The target is a GYF domain-containing protein from Pseudomonadota.

Target sequence: MSDVATLKSATTNKWWVQIRGRAFGPYSIEQMATFLTEGRVRPTTLVSANGKSDWTEARRVMALRGLRKPANANDAEEAANVFVHAEIFSGSWMAFMAALESMGFVCDLGPGLWLVRTRFTSGIIRNALSQTLERGDRFVVIDATRDRLAWFNLGPEVDVRINKVWNGPLRVEAANEQR

Starting antibody Fv, numbered sequentially along each chain: VH: QVQLQQSGPGLVKPSGTLSLTCAVSGASFYHFVLDSWVRQSPGRGLEWIGGIYDNGKINYSPSLKSRVTMSVDQPKNQFSLHLTSVTAADTAVYYCARLDSNGDYWGQGTLVTVSS VL: DIQLTQSPSSLSVSVGDRVTITCRASQAKSNSLAWYQQKPGKAPKLLLYAADKLESGVPSRFSGSGSGTDFTLTISSLQPEDFATYYCQHLDRYDFFGGGTKVEIK

The two are predicted to dock like this:
């Protein structure tokens, strides 16, 4: 029914980011939270809700102001740390990323490699991701929750993001303005 | 330092397929990236062929859409162009290009000649 | 689809001259217009983006202006290294180029 599709669209924000005069997007609000946390979208970066007009600095957009993952709450909640490696040759990238980011907070680790902080099992993640892909695409999901994480030379944005994702809570909150 | 290195044959027979690959080195970012192919016939201007965004969106020039395919190999940081059913009109220097947060980078160019 | 008309197609000028090149878009969609310089045998080089923003490392004698359908590239005092062909490009779904303007020594 068109009503179900309309409801899904109505709950998803779409954002565009301007880099060197070009509009990149659309991205979900969850992806925007990731980019702000990584420093890939700076407070002065121009963003838009339609990709064509009303380009505004990210710091001045109320929906994005202070957006970040919350400090966490939940020592009692079980959360998993999952690696996903994918080779996506089709045009399915956007659907794949939307599905991935709907299941948790994502840190981009390099070509086709992500760390995801999630409440879902690797099997559930595999089932959800496979529905977005074509026969020429492939991926693997590795639950690394009980292991240690170490890395070398991923850049300062990723250094910050990895720690926040590995240990962070599972929800995105809009932050209050700070005094 | 970002570098784009092109590879592929410089001679293609009529009705064959032109295939080129661009390998990117020195770049580490995976969002806000646009990879493009542009060609230039001898003595003529630049012609945009198509582009692939980091989110997988692909746009092709309407005049070439029926014959062109572009693809990305993300683990190898490479992207490719395939143009089918070529004729002498497809003889040109072909350039790959990457735009990202840090700059606008172009390959060295590959002259592809369509000839018997 | 946006079509770009670049004029003039060529200029014959001297070192020190002020050079103005125009690019007219068939529709007013955005100010996402770029300017490129290309020398023989070389790949294009980005000069300006977003109509008037100078790419890093490009001399300040290059400037851009315009909005809507009419855009200009200006070289305030032409230098010997500026003899080249210049292209505008509209950045939209289809990133079409203008036809080019060849700037030659008089």
């Amino acid at each position: 029914m068109s009503d179900v599709a309309t409801l899904k669209s109505a709950t998803t924000n779409k954002w565009w980011v301007q880099i060197r005069g070009r509009a990149f997007g659309p991205y979900s609000i969850e992806q925007m939270a990731t980019f702000l946390t990584e420093g890939r979208v700076r407070p002065t970066t121009l963003v838009s809700a339609n990709g064509k007009s009303d380009w505004t600095e990210a710091r001045r957009v109320m929906a994005l102001r202070g957006l970040r993952k919350p400090a966490n709450a939940n020592d009692a909640e079980e959360a998993a740390n999952v690696f996903v490696h994918a080779e996506i040759f089709s045009g399915s990238w956007m659907a794949f990323m939307a599905a991935l980011e709907s299941m948790g907070f994502v840190c981009d680790l390099g070509p086709g490699l992500w760390l995801v902080r999630t409440r879902f099992t690797s099997g559930i993640i595999r089932n959800a991701l496979s529905q977005t892909l074509e026969r020429g695409d492939r991926f693997v999901v590795i639950d690394a929750t009980r292991d240690r994480l170490a890395w070398f030379n991923l850049g300062p944005e990723v250094d910050v993001r990895i720690n926040k994702v590995w240990n962070g809570p599972l929800r995105v909150e809009a932050a209050n303005e700070q005094r | 330092q970002v570098q784009l290195q092109q590879s592929g044959p410089g001679l293609v027979k009529p009705s064959g397929t032109l295939s080129l690959t661009c390998a990117v080195s020195g770049a580490s970012f995976y969002h806000f990236v646009l990879d493009s192919w542009v060609r230039q016939s001898p003595g003529r201007g630049l012609e945009w062929i198509g582009g692939i965004y980091d989110n997988g969106k692909i746009n092709y020039s309407p005049s070439l859409k029926s014959r062109v395919t572009m693809s990305v190999d993300q683990p190898k940081n490479q992207f490719s162009l395939h143009l089918t059913s070529v004729t002498a009109a497809d003889t040109a220097v072909y350039y790959c290009a990457r735009l990202d947060s840090n700059g606008d980078y172009w390959g060295q160019g590959t002259l592809v000649t369509v000839s018997s | 689809d946006i079509q770009l008309t670049q004029s003039p197609s060529s200029l014959s000028v001297s070192v020190g001259d002020r050079v103005t090149i125009t690019c007219r878009a068939s529709q007013a969609k955005s100010n996402s217009l770029a300017w490129y310089q290309q020398k023989p045998g070389k790949a294009p080089k980005l000069l300006l983006y977003a109509a008037d923003k100078l790419e890093s490392g490009v001399p300040s004698r290059f400037s851009g202006s315009g909005s809507g359908t009419d855009f200009t590239l200006t070289i305030s005092s032409l230098q010997p290294e500026d003899f080249a062909t210049y292209y505008c490009q509209h950045l939209d779904r289809y990133d079409f180029f203008g036809g080019g303007t060849k700037v030659e020594i008089k």

All structures and outcomes here are computed predictions, untested by experiment.

How does Y to R at heavy-chain position 53, in CDR-H2, change affinity for the target? The prediction leaves it about unchanged. Like the tyrosine, the arginine rests against target F24, and it adds a hydrogen bond to the backbone of target A23 as the pose shifts. That brings no net benefit, so Y53 stays.

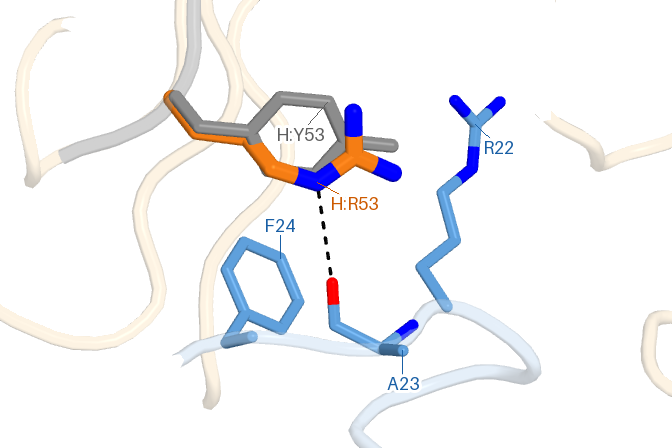
Heavy-chain Y to R at position 53, with the old side chain (gray) overlaid on the new pose, the new one in orange, and target R22, A23 and F24 in blue. Here and below, any dashes link polar atoms that lie close in one sampled model; the text goes by what most predictions agree on, which may be fewer bonds.

Take F to L at heavy-chain position 32, in CDR-H1: does binding drop? No, predicted binding climbs, and this mutant becomes the working design. The phenylalanine sits in a largely hydrophobic pocket of target V17, I19, F24, Y27, F35, R40 and V41. Leucine gives up I19 and V41 but keeps the rest, the pose shifts, and light-chain E55 settles against target R20. A smaller, more flexible side chain may let the antibody seat itself better.

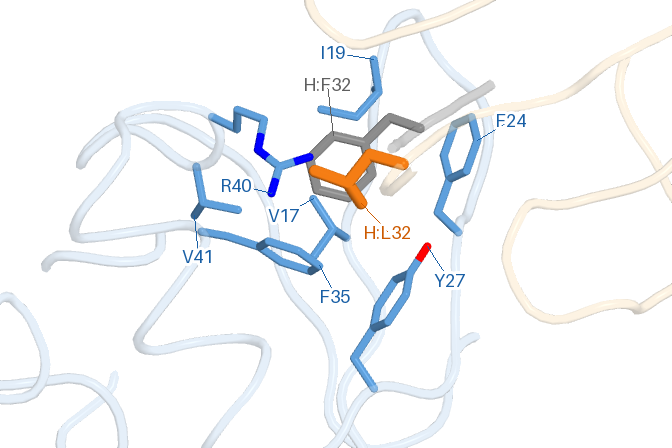
Heavy-chain F to L at position 32, among target V17, I19, F24, Y27, F35, R40 and V41.

Is the mutant with L to V at heavy-chain position 99, in CDR-H3, a worse binder than the working design? No, it is modelled as equivalent. Leucine touches target R20, R22 and F24, whereas the shorter valine reaches only R20, and light-chain E55 loses its packing against that arginine. These contacts appear dispensable, though L99 is kept.

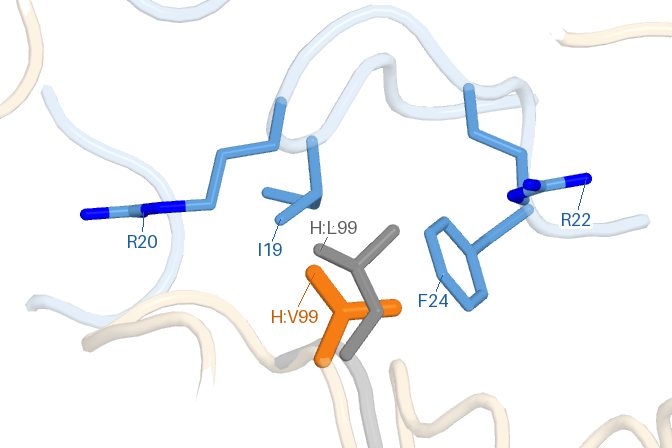
Heavy-chain L to V at position 99, near target I19, R20, R22 and F24.

True or false: Y to F at light-chain position 49, in the framework, loosens binding? False; computed binding is roughly equal. Either ring lies against target R20, which suggests that the hydroxyl contributes little. The tyrosine remains.

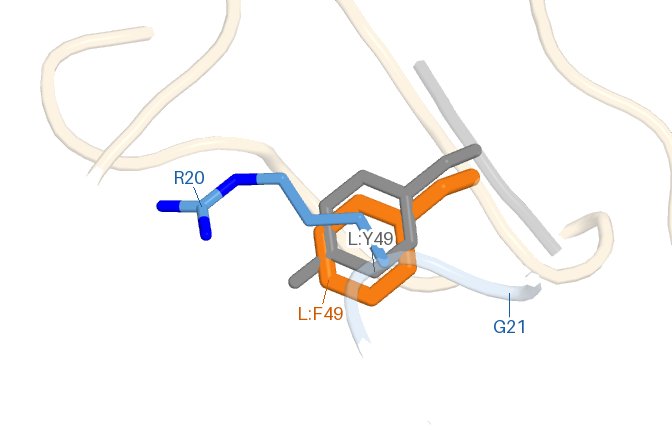
Light-chain Y to F at position 49, beside target R20 and G21.

What does L to Y at heavy-chain position 32 do to affinity? It is predicted to lower it, so L32 stays. Tyrosine reaches target I19 and hydrogen-bonds to the backbone of target R40, but loses target F35. The pose shifts, and although heavy-chain H31 gains packing against target R40, heavy-chain F29, H31 and L34 part from target R40, F35 and F24, respectively. Since leucine also beats phenylalanine, an aromatic ring here seems too bulky for the loop to sit well.

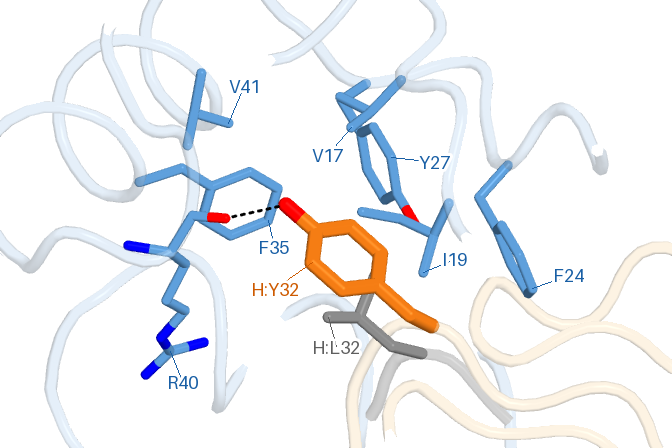
Heavy-chain L to Y at position 32, overlaid in the new pose, with target residues including I19, F24, F35 and R40.

Consider N to D at heavy-chain position 102, in CDR-H3: does binding fall? No, it is expected to hold steady. Both residues make a backbone hydrogen bond to target R20, and aspartate adds a salt bridge to target R148. Elsewhere, heavy-chain Q3 meets target F152 and heavy-chain G26 bonds backbone to backbone with target W151, while heavy-chain L99 leaves target R22. The wider footprint yields no clear gain, and N102 is retained.

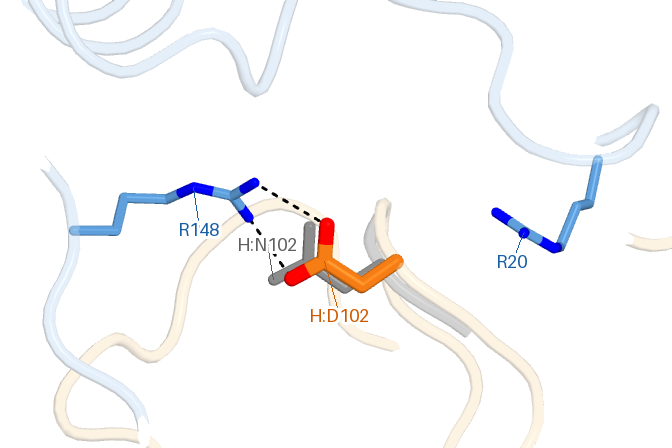
Heavy-chain N to D at position 102, overlaid in the new pose, with target R20 and R148.

Does L to D at heavy-chain position 34, in CDR-H1, make a worse binder than the working design? Yes, it is predicted to be worse, and it is set aside. Aspartate keeps leucine's contacts with target R22 and F24 and forms a salt bridge with that arginine. New hydrogen bonds also join heavy-chain N102 to target R42 and light-chain D92 to target R22. However, heavy-chain Y53 and D54 lose their packing against target F24 and Y27, and heavy-chain N55 loses its bond to the backbone of target G25. Burying a charge beside an aromatic ring and loosening CDR-H2 probably cost more than the new bonds repay.

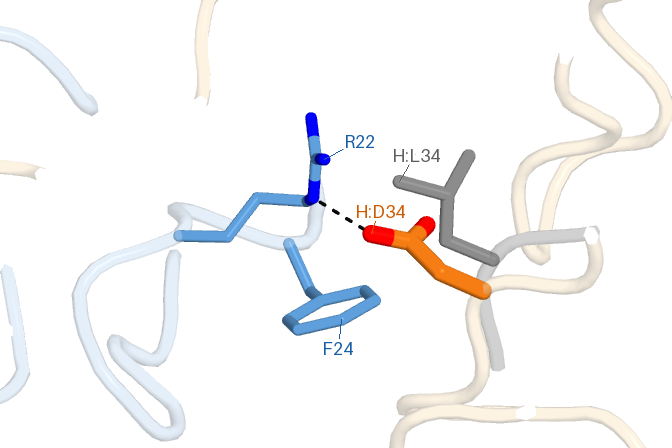
Heavy-chain L to D at position 34, next to target R22 and F24.

True or false: with H to Y at heavy-chain position 31, in CDR-H1, the antibody binds less tightly? False; modelled binding is much the same. Tyrosine preserves the contact with target F35 and the backbone hydrogen bond to target R40, and its larger ring also reaches target Y27. That extra aromatic contact seems to be worth little, and H31 stays.

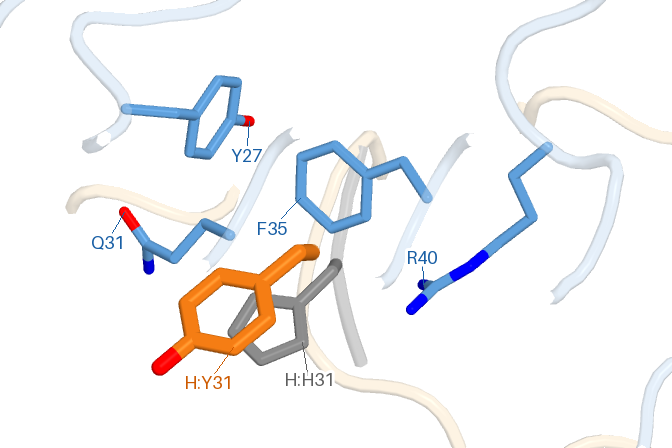
Heavy-chain H to Y at position 31, with target Y27, Q31, F35 and R40.

How does affinity respond to D to S at heavy-chain position 54, in CDR-H2? It is expected to fall. Aspartate leans against target Y27 and hydrogen-bonds to it, a natural pairing of carboxylate and hydroxyl. Serine only grazes that tyrosine, and the pose shifts. It is probably too short to hold the bond, and the working design keeps D54.

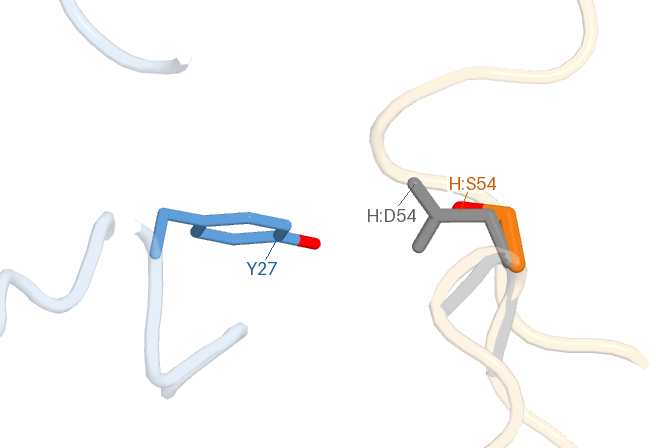
Heavy-chain D to S at position 54, overlaid in the new pose, with target Y27.

Now take D to F at heavy-chain position 54: does binding drop? Yes, predicted binding drops sharply, and the mutation is discarded. No reliable pose emerges for this mutant, so its contacts cannot be read. Phenylalanine cannot replace aspartate's hydrogen bond to target Y27, and its bulk may also crowd the site, but that is conjecture.

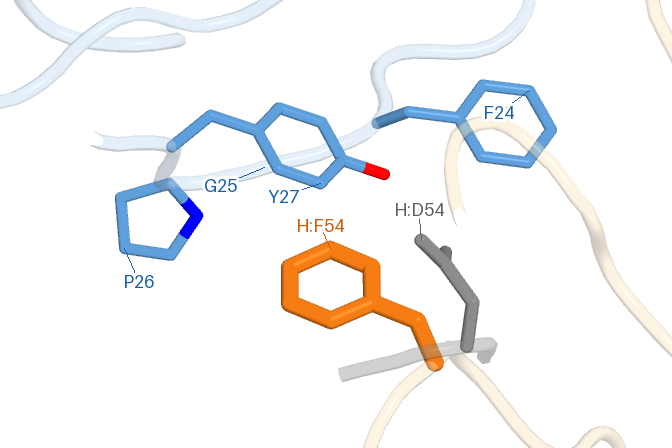
Heavy-chain D to F at position 54, laid onto the earlier design's pose, near target F24, G25, P26 and Y27.

Is the mutant with L to Y at heavy-chain position 34 worse at binding than the working design? No, it is predicted to be better, and Y34 is carried forward with L32. Its partners are still target R22 and F24, so the contacts alone do not explain the gain. A ring may fit the flat guanidinium group and the neighbouring phenyl ring better than leucine does, without the cost of burying aspartate's charge.

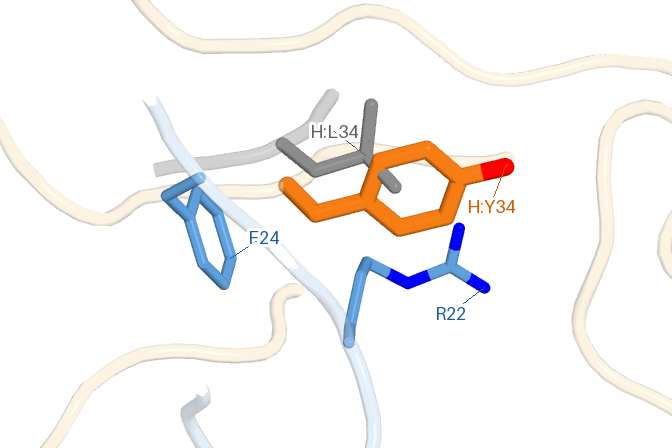
Heavy-chain L to Y at position 34, next to target R22 and F24.

True or false: N to D at heavy-chain position 102 weakens binding now that Y34 is in place? False; computed binding is again about equal. The backbone hydrogen bond to target R20 persists, the salt bridge to target R148 returns, and heavy-chain G26 again pairs with the backbone of target W151. The bridge may only just repay the cost of stripping water from its charges. N102 stays.

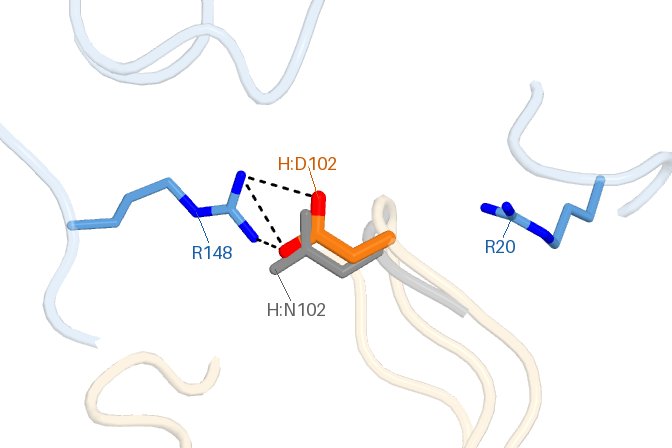
Heavy-chain N to D at position 102, with the old binder laid onto the new pose beside target R20 and R148.

How does D to G at heavy-chain position 54 change affinity? The prediction is a decrease, so D54 is kept. Glycine loses the hydrogen bond to target Y27 and makes no lasting contact of its own. Nearby, heavy-chain H31 switches its backbone hydrogen bond from target R40 to Y27, and heavy-chain Y30 comes against R40 as heavy-chain F29 and S101 leave it. Together with serine and phenylalanine, this points to the aspartate's bond as an anchor.

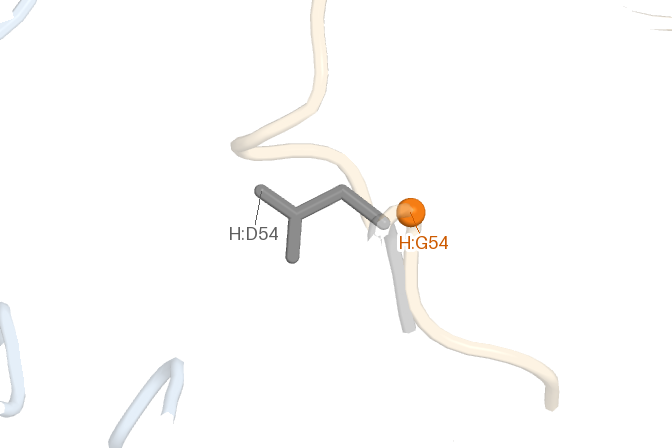
Heavy-chain D to G at position 54, overlaid in the new pose, with no target residue close enough to draw.

Consider S to K at light-chain position 32, in CDR-L1: does binding decline? No, it is modelled as holding steady. Serine hydrogen-bonds to the backbone of target G21, while the long lysine hardly brushes that residue. The bond appears to matter little, but lysine offers no advantage and is not adopted.

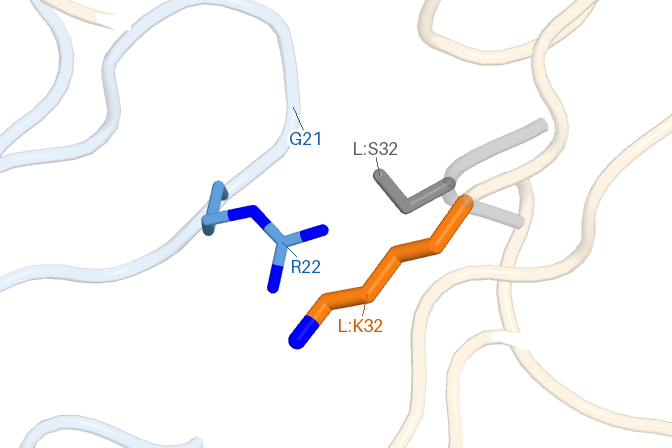
Light-chain S to K at position 32, near target G21 and R22.

Does S to T at light-chain position 32 give a poorer binder than the working design? No, the two are predicted to be equivalent. Threonine has a hydroxyl too, yet it trades serine's hydrogen bond for only a glancing contact with target G21. This again suggests a tolerant position, and the serine remains.

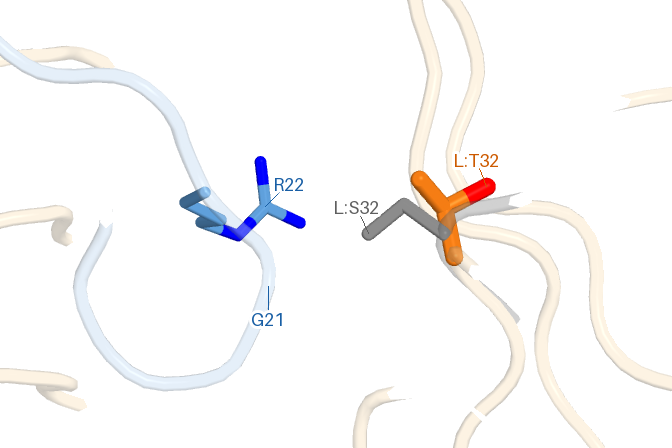
Light-chain S to T at position 32, near target G21 and R22.

True or false: Y to N at light-chain position 49 makes binding less tight? False; expected binding is roughly unchanged. The small, polar asparagine still lies against target R20, as tyrosine and phenylalanine do. An aromatic ring therefore seems unnecessary at this framework position, though Y49 is retained.

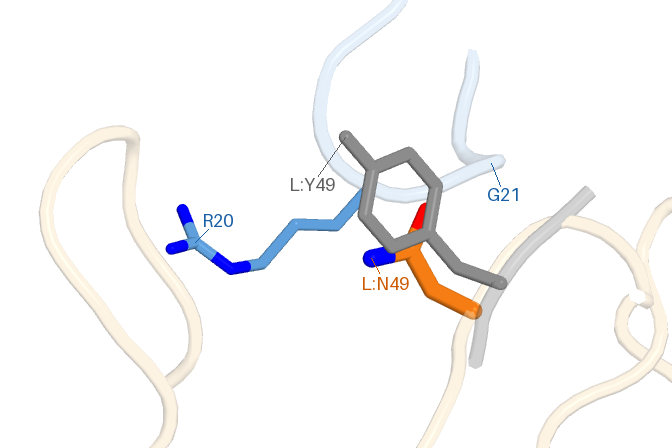
Light-chain Y to N at position 49, beside target R20 and G21.

What does F to N at heavy-chain position 29, in CDR-H1, do to affinity? It is predicted to raise it, and the mutation joins the working design. Phenylalanine simply rests against target R40, whereas asparagine hydrogen-bonds to both target E38 and R40. Heavy-chain S28 gains a hydrogen bond to target R40, and heavy-chain H31 swaps its backbone bond to that arginine for a bond to target E38. An amide can both donate and accept hydrogen bonds, which likely suits this charged patch better than a hydrophobic ring.

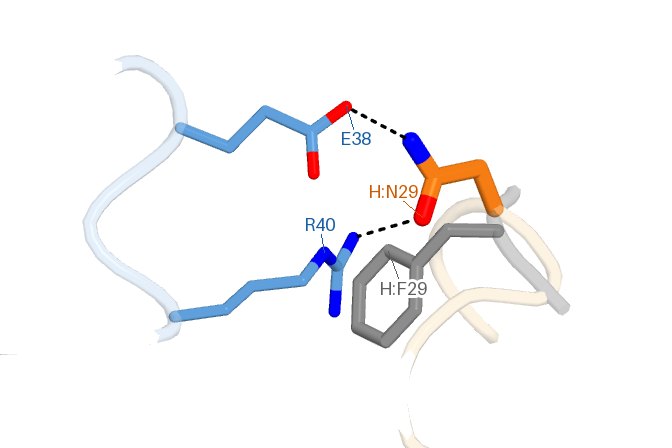
Heavy-chain F to N at position 29, with target E38 and R40.

The best design of the series carries three heavy-chain mutations: F to N at position 29, F to L at position 32 and L to Y at position 34. It is predicted to bind far better than the starting design, and its interface is modelled with confidence.

Final sequence: VH: QVQLQQSGPGLVKPSGTLSLTCAVSGASNYHLVYDSWVRQSPGRGLEWIGGIYDNGKINYSPSLKSRVTMSVDQPKNQFSLHLTSVTAADTAVYYCARLDSNGDYWGQGTLVTVSS VL: DIQLTQSPSSLSVSVGDRVTITCRASQAKSNSLAWYQQKPGKAPKLLLYAADKLESGVPSRFSGSGSGTDFTLTISSLQPEDFATYYCQHLDRYDFFGGGTKVEIK

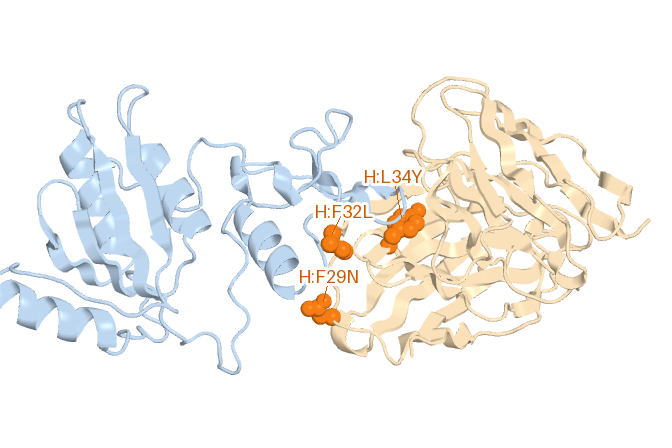
The whole final complex, with the target in pale blue, the antibody in pale orange, and side chains that differ from the start as orange spheres.

The predictions favor a binder that holds this target through CDR-H1 and CDR-H2. On the heavy chain, they prefer a medium-sized aliphatic leucine at position 32 for the pocket around target V17, F24, Y27 and F35, and a tyrosine at position 34 against target R22 and F24. They also favor a polar asparagine at position 29 facing target E38 and R40, and an aspartate at position 54 bonded to target Y27.

Around that core, CDR-H3 makes backbone hydrogen bonds to target R20, and light-chain E55 and D95 form salt bridges with target R20 and R22, although no mutant tests those acids. Heavy-chain positions 31, 53, 99 and 102 and light-chain positions 32 and 49 tolerate the substitutions tried. The choices to avoid, by these predictions, all lie on the heavy chain: an aromatic ring at position 32, an aspartate at position 34, and the loss of D54, especially to a bulky hydrophobic residue. New salt bridges are no guarantee of better predicted binding here, where the fit of each side chain to its surroundings seems to count for more.